# Side-chain swaps in a minibinder against a LysR substrate-binding domain-containing protein

The target is a LysR substrate-binding domain-containing protein from Alphaproteobacteria.

Target sequence: MLAAGTAIEGQLSLASFATIAPSFVPPLIKTFTSLHPKVTIRMAEGTQDELFKGLRGGDFDLALLYDVDMPEDFTVTPLTSFAPHVLLPGKHRLTRLKNVPLVALKDEPFVLLDIAPSRTYFTRILETAGIVPKVAFSSPSLEVVRGLVGQGLGYSILVTRPYGDHSYAGEELAVRPIADEVERGVIALAALRQMRKTRLVSAFEAHCVDFFRTVKA

Starting binder sequence: DDDGILPFFFVVSDDDDFEALMRFLTAIMREDRFRGLISSFWIEVSTDDDGRFRVLLNMRRSRDSPLSRDELRRRFLRRLRRFRRERGDDFF

Modelled complex:
Amino acid sequence: MLAAGTAIEGQLSLASFATIAPSFVPPLIKTFTSLHPKVTIRMAEGTQDELFKGLRGGDFDLALLYDVDMPEDFTVTPLTSFAPHVLLPGKHRLTRLKNVPLVALKDEPFVLLDIAPSRTYFTRILETAGIVPKVAFSSPSLEVVRGLVGQGLGYSILVTRPYGDHSYAGEELAVRPIADEVERGVIALAALRQMRKTRLVSAFEAHCVDFFRTVKA
Amino acid sequence: DDDGILPFFFVVSDDDDFEALMRFLTAIMREDRFRGLISSFWIEVSTDDDGRFRVLLNMRRSRDSPLSRDELRRRFLRRLRRFRRERGDDFF
Repeated sequence: MLAAGTAIEGQLSLASFATIAPSFVPPLIKTFTSLHPKVTIRMAEGTQDELFKGLRGGDFDLALLYDVDMPEDFTVTPLTSFAPHVLLPGKHRLTRLKNVPLVALKDEPFVLLDIAPSRTYFTRILETAGIVPKVAFSSPSLEVVRGLVGQGLGYSILVTRPYGDHSYAGEELAVRPIADEVERGVIALAALRQMRKTRLVSAFEAHCVDFFRTVKA
Repeated sequence: DDDGILPFFFVVSDDDDFEALMRFLTAIMREDRFRGLISSFWIEVSTDDDGRFRVLLNMRRSRDSPLSRDELRRRFLRRLRRFRRERGDDFF
């Protein structure tokens, strides 16, 4: 029994959670299609519910997402993890600290990234620390959240760091590690458990694992 | 009927220009100027025989969009023109 010598080819349908896509999907596609020139990658973005629906319906082969409360009908391949951080206005008093204890935030206005599964993950971090967050603003948009924090309207807790230490409007932001021990955000590939993986899908999974081996949290 | 889809095609030779285009396309769909206008998008990427990247962007216009298909197309092309100008690139 021998594997065919056929090149990796065909169409791969990849979906990504929106906050992950700009940072990681372009270099993943570039490096994979350079290695496998007979592959077409169809890439889409979606909310968590859209990703699950698309995987179940066969619209996507793989989804790049956060591993938070994943349903049992998906296999989950962890790629990397990031510690969450506190996002502060650049001149906030807590920027004097190297690490911010969550209790220091209890009376501060919270700017919530209000999109599943991020909403669940970040509120759980605060609640596990015994803090009922004072949600002053919420948005499903990371850039809006960063802008509101940059205007001095509160703090946020995030995992993914967009490029640069400034919001789109140019306001200075400060990122600080959380002093408390908290659950890390895991970025993973998900696939429908009952789907038989092709050589193409398996090759892309291995490519992603290798790619993220060199990425720092 | 399903003419709410706006296709845009790019051919890119330079690896760095390809990455820049892809970051732009994936980020721009979430900018406030497009909020509520696009219900979904997908990008198809392949390489041709000359090793160039072929990129097909498909945007589905939202049913509730206040902009027509032509107005949305013009808004996207204006934003794309700004992106190209800021990079000093001649790729298309």

All structures here are computer models, and every effect on binding is predicted from them, not measured.

## Candidate 1: F41Y

F41Y leaves the modelled interface about level, so the starting design remains the running best. Phe41, on the binder's second strand, rests against target Glu45. Tyrosine keeps that contact and adds a hydrogen bond to the glutamate, which may only repay the cost of taking both polar groups out of water.

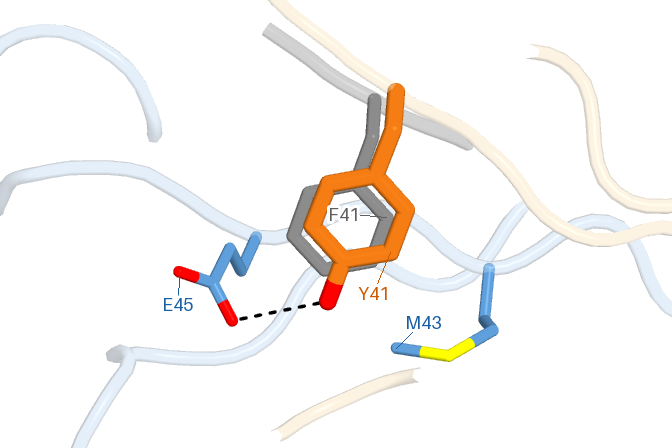
F41Y is shown near target Met43 and Glu45, with the old side chain gray, the new one orange and target residues blue. Here and below, any dashes link polar atoms that lie close in one sampled model; the text goes by what most predictions agree on, which may be fewer bonds.

## Candidate 2: F18L

F18L is expected to hurt badly and is dropped. Phe18, in the binder's first helix, lies against target Ile29 and Lys30, whereas leucine meets target Pro26. The binder shifts, making new contacts around target Ala21, Pro22 and Pro26, while its Glu19 loses target Pro27 and the salt bridge to Lys30. The phenyl ring probably helps hold the helix in register.

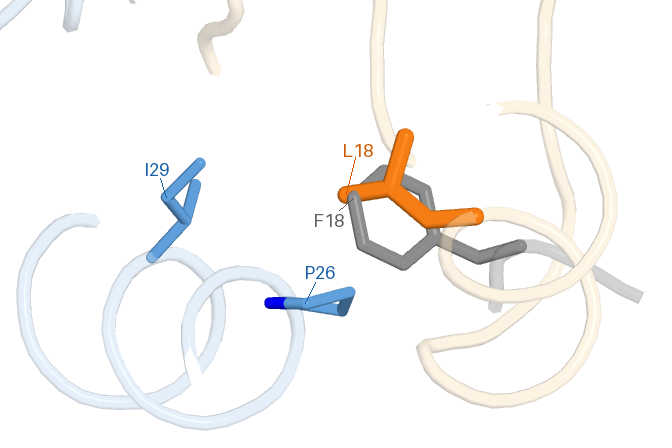
F18L appears beside target Pro26 and Ile29, with the old binder laid onto the new pose.

## Candidate 3: E19F

With E19F, the modelled interface deteriorates, so the glutamate stays. In the binder's first helix, Glu19 touches target Pro27 and pairs with the charge of Lys30. Phenylalanine touches both and adds target Pro26, but cannot form a salt bridge. Binder Asp15 takes over that pairing, yet binder Phe18 loses target Ile29, and binder Arg23 loses its hydrogen bond to the target backbone. The new contacts apparently do not cover these losses.

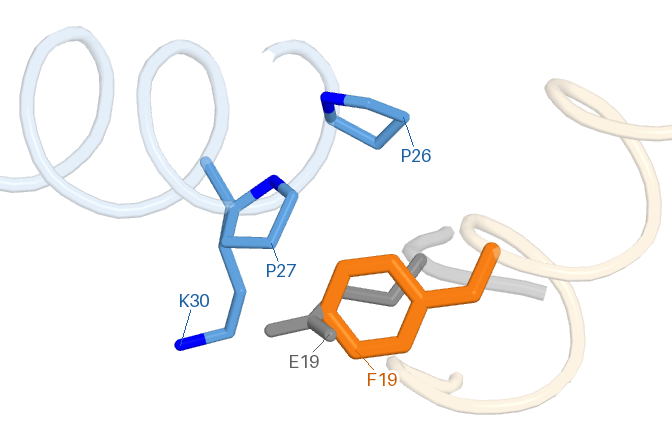
E19F is shown with target Pro26, Pro27 and Lys30.

## Candidate 4: T47V

T47V is expected to help and joins the running best. Thr47, on the binder's second strand, sits against target Thr33. Valine has nearly the same shape, with a methyl in place of the hydroxyl, and also reaches target Pro37. A nonpolar group plausibly suits that proline ring.

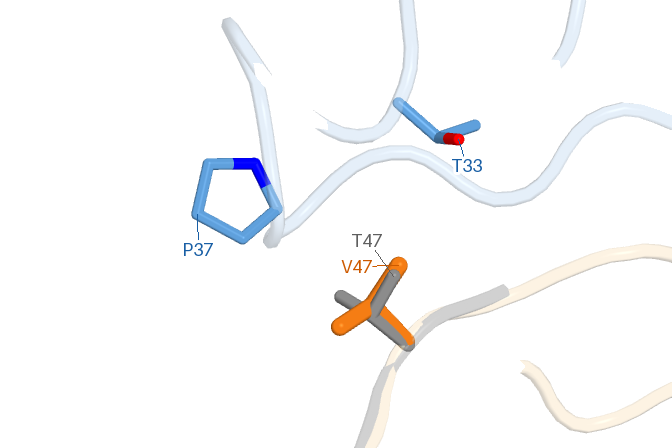
T47V sits beside target Thr33 and Pro37.

## Candidate 5: F18Y+R23E

The modelled interface deteriorates sharply with F18Y+R23E, and neither swap is kept. Beforehand, binder Phe18 contacts target Ile29 and Lys30, while binder Arg23 only grazes target Pro22 and Pro26. Afterward, the binder cannot be placed reliably. Burying a hydroxyl or reversing a charge on this helix could be responsible, but the pair does not separate them.

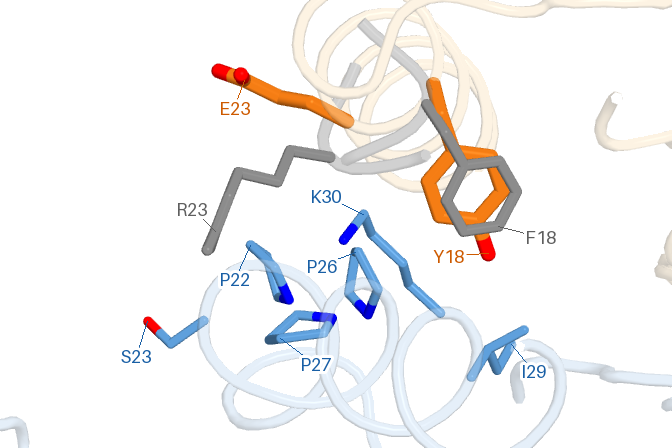
F18Y+R23E is drawn with target Pro22, Ser23, Pro26, Pro27, Ile29 and Lys30.

## Candidate 6: E44R

E44R is expected to hurt severely and is discarded. Glu44, on the binder's second strand, lies against target Arg42, and the arginine variant has no dependable docking position. Although the glutamate makes no modelled salt bridge, repulsion between neighbouring positive charges is a reasonable explanation.

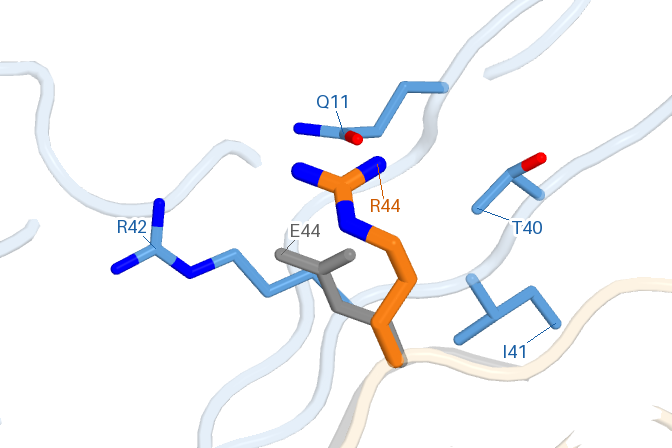
E44R is laid onto the earlier design's pose, near target Gln11, Thr40, Ile41 and Arg42.

## Candidate 7: F18I

Under F18I, the modelled interface deteriorates greatly, so binder Phe18 stays. Its packing against target Ile29 and Lys30 gives way to an uncertain placement of the whole binder. Since both leucine and isoleucine fare poorly, hydrophobicity alone seems insufficient here, and the ring's size and flatness probably matter.

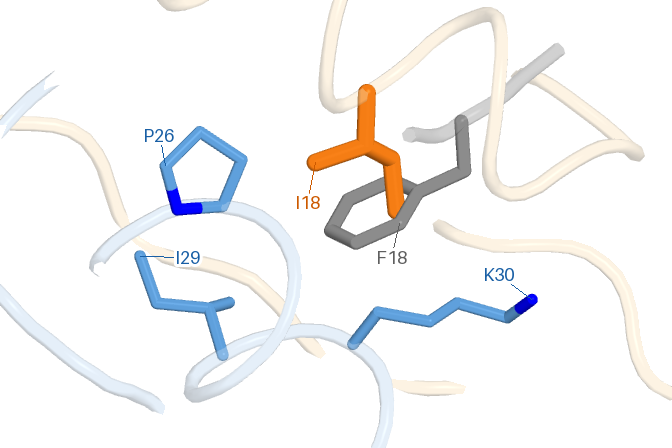
F18I appears with target Pro26, Ile29 and Lys30.

## Candidate 8: S46V

S46V is expected to hurt a great deal and is left out. Ser46, on the binder's second strand, nestles against target Thr40, while valine only brushes target Val39 and Thr40. Valine normally suits strands, and this modest loss of contact does not explain so large a drop.

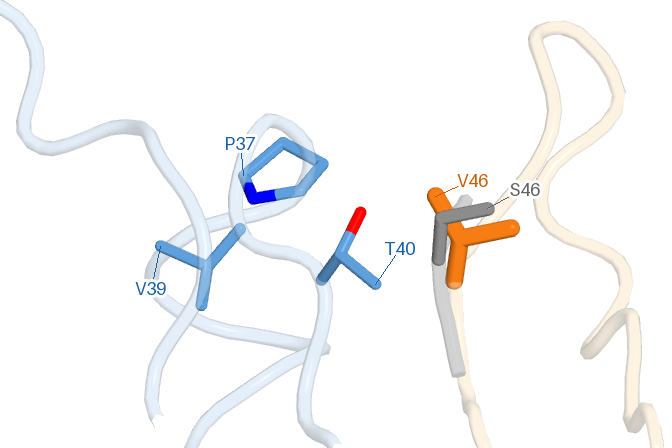
S46V is shown near target Pro37, Val39 and Thr40.

## Candidate 9: R30L+V47Q

R30L+V47Q is expected to make little difference, and the running best stands. In the binder's first helix, Leu30 keeps arginine's contacts with target Ala18 and Pro22 and adds Glu45, but gives up the hydrogen bond to the Ala18 backbone. Binder Gln47 trades target Pro37 for a hydrogen bond to target Ser34.

Elsewhere, binder Arg33 gains salt bridges to target Glu45 and Glu50, binder Phe34 meets target Ser141, and binder Thr26 loses target Met43. The gains and losses appear to cancel.

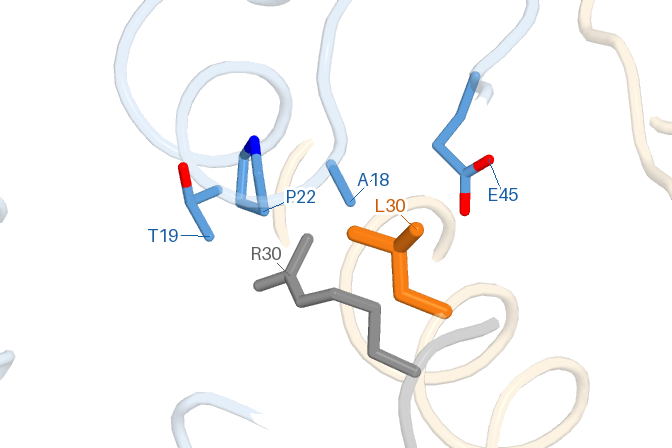
R30L is drawn beside target Ala18, Thr19, Pro22 and Glu45.

## Candidate 10: R35E

The modelled interface holds steady with R35E, which is not carried forward. Neither side chain at this binder loop position makes lasting contact with the target, which probably explains why charge reversal is tolerated. Binder Arg30 loses its hydrogen bond to target Ala18 without an evident penalty.

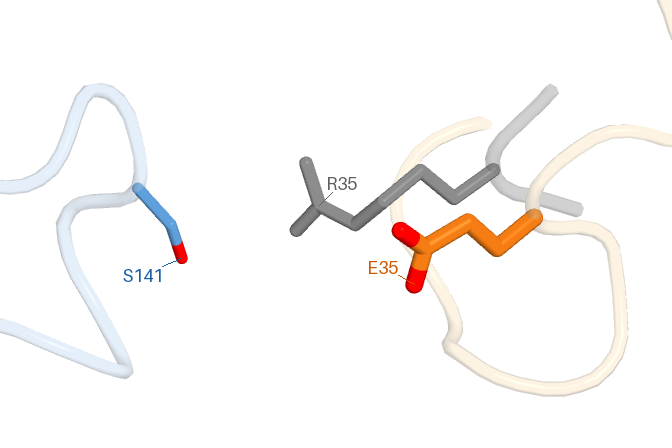
R35E is shown with target Ser141.

## Candidate 11: E19Y+W42F

E19Y+W42F is expected to hurt, and both swaps are dropped. Binder Tyr19 adds target Pro26 but forfeits the salt bridge to Lys30. As with E19F, binder Asp15 picks up that pairing and binder Phe18 loses target Ile29. On the binder's second strand, Trp42 covers target Arg42 and Ala44, while the smaller phenylalanine reaches only Arg42. The resemblance to E19F casts suspicion on E19Y, though either swap may contribute.

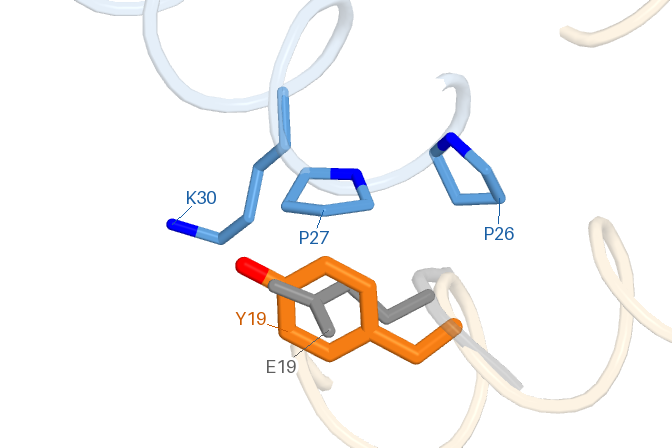
E19Y appears next to target Pro26, Pro27 and Lys30.

## Candidate 12: R23H+S46F

With R23H+S46F the modelled interface deteriorates, leaving the running best unchanged. Binder His23 settles against target Pro22, which arginine only skims, and binder Phe46 touches target Thr40 as serine does. These contacts do not account for the decline, and neither swap is tested alone.

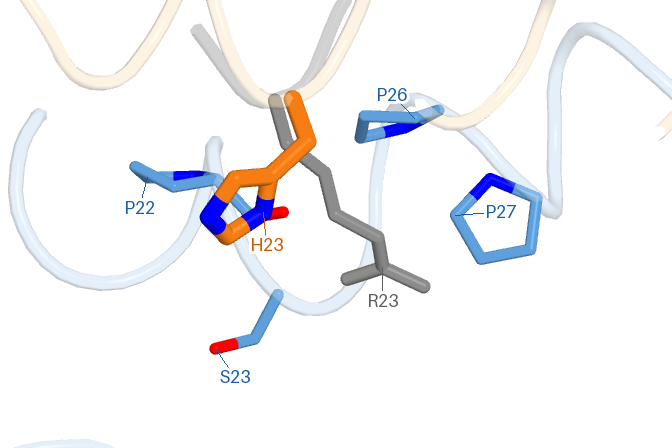
R23H is drawn with target Pro22, Ser23, Pro26 and Pro27.

## Candidate 13: T26I+R30Q

The modelled interface improves with T26I+R30Q, and both swaps join Val47 in the running best. In the binder's first helix, Thr26 touches target Pro22 and Met43. Isoleucine keeps these and extends to target Ala21 and Pro26, plausibly filling this nonpolar patch more completely.

One turn along, binder Gln30 preserves arginine's hydrogen bond to the target Ala18 backbone. It leaves target Pro22, and instead contacts and hydrogen-bonds to target Glu45. This candidate alone cannot divide the credit.

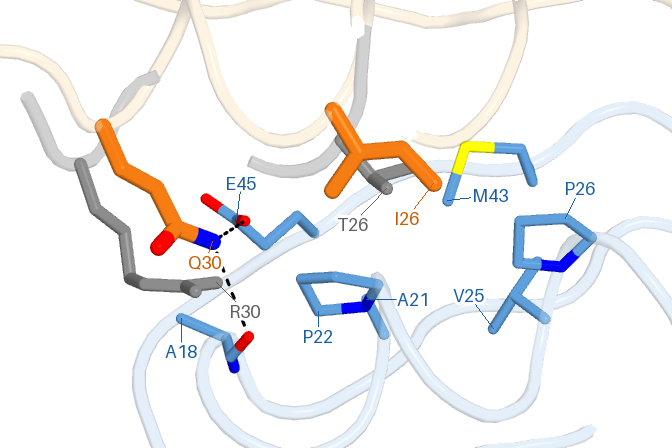
T26I+R30Q is shown among target Ala18, Ala21, Pro22, Val25, Pro26, Met43 and Glu45.

## Candidate 14: R23Y+E44N

R23Y+E44N is expected to be roughly neutral and is not adopted. Binder Arg23 hydrogen-bonds to the target Pro22 backbone in the running best. Tyrosine instead leans on target Pro22 and Tyr163 and hydrogen-bonds to target Glu143. Binder Asn44 stays against target Arg42 as glutamate does, suggesting that a negative charge is dispensable there, at least in this pairing.

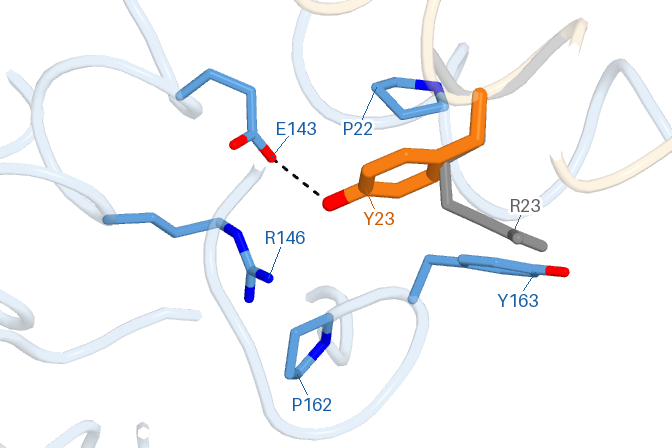
R23Y appears with target Pro22, Glu143, Arg146, Pro162 and Tyr163, with the old binder laid onto the new pose.

## Candidate 15: Q30R+V47T

Q30R+V47T leaves the modelled interface about as good as before, so the running best is retained. Binder Arg30 keeps the hydrogen bond to target Ala18 and replaces glutamine's hydrogen bond to target Glu45 with a salt bridge. Binder Thr47 loses target Pro37 but hydrogen-bonds to the target Thr33 backbone. These reversions leave T26I as the only difference from the start, suggesting that it supplies much of the predicted gain.

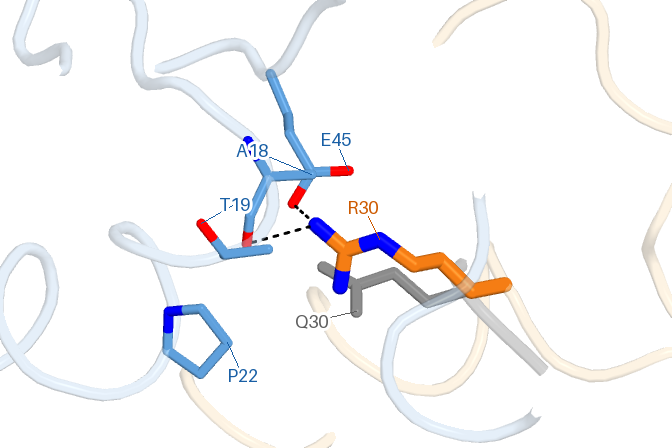
Q30R is shown beside target Ala18, Thr19, Pro22 and Glu45.

## The final design: T26I+R30Q+T47V

The overall best is candidate 13, carrying T26I+R30Q+T47V. Its interface is modelled with confidence and is predicted to be far better than the starting one.

Final binder sequence: DDDGILPFFFVVSDDDDFEALMRFLIAIMQEDRFRGLISSFWIEVSVDDDGRFRVLLNMRRSRDSPLSRDELRRRFLRRLRRFRRERGDDFF

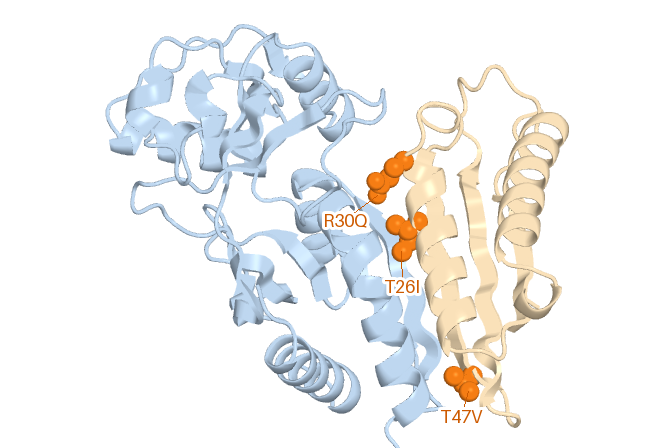
The whole final complex shows the target in pale blue, the binder in pale orange and the side chains that differ from the start as orange spheres.

## What this target wants from a binder

The predictions favor a binder that pairs a strand with the target's strand and lays a helix alongside. Binder Ile43 and Val45 make backbone hydrogen bonds to target Met43 and Ile41, respectively. On the binder helix, the favored side chains are a phenyl ring at 18 against target Ile29 and Lys30, glutamate at 19 for that lysine's charge, and isoleucine at 26 for the nonpolar patch around target Pro22 and Met43.

Other binder positions allow more choice. Glutamine or arginine at 30 can link target Ala18 and Glu45. Valine at 47 is expected to help, though threonine does about as well alongside Ile26 and Arg30.

The predictions argue against leucine or isoleucine at binder position 18, aromatic rings at 19, arginine at 44 facing target Arg42, and larger replacements for Ser46, particularly valine. Extra hydrogen bonds or salt bridges do not by themselves assure better predicted binding.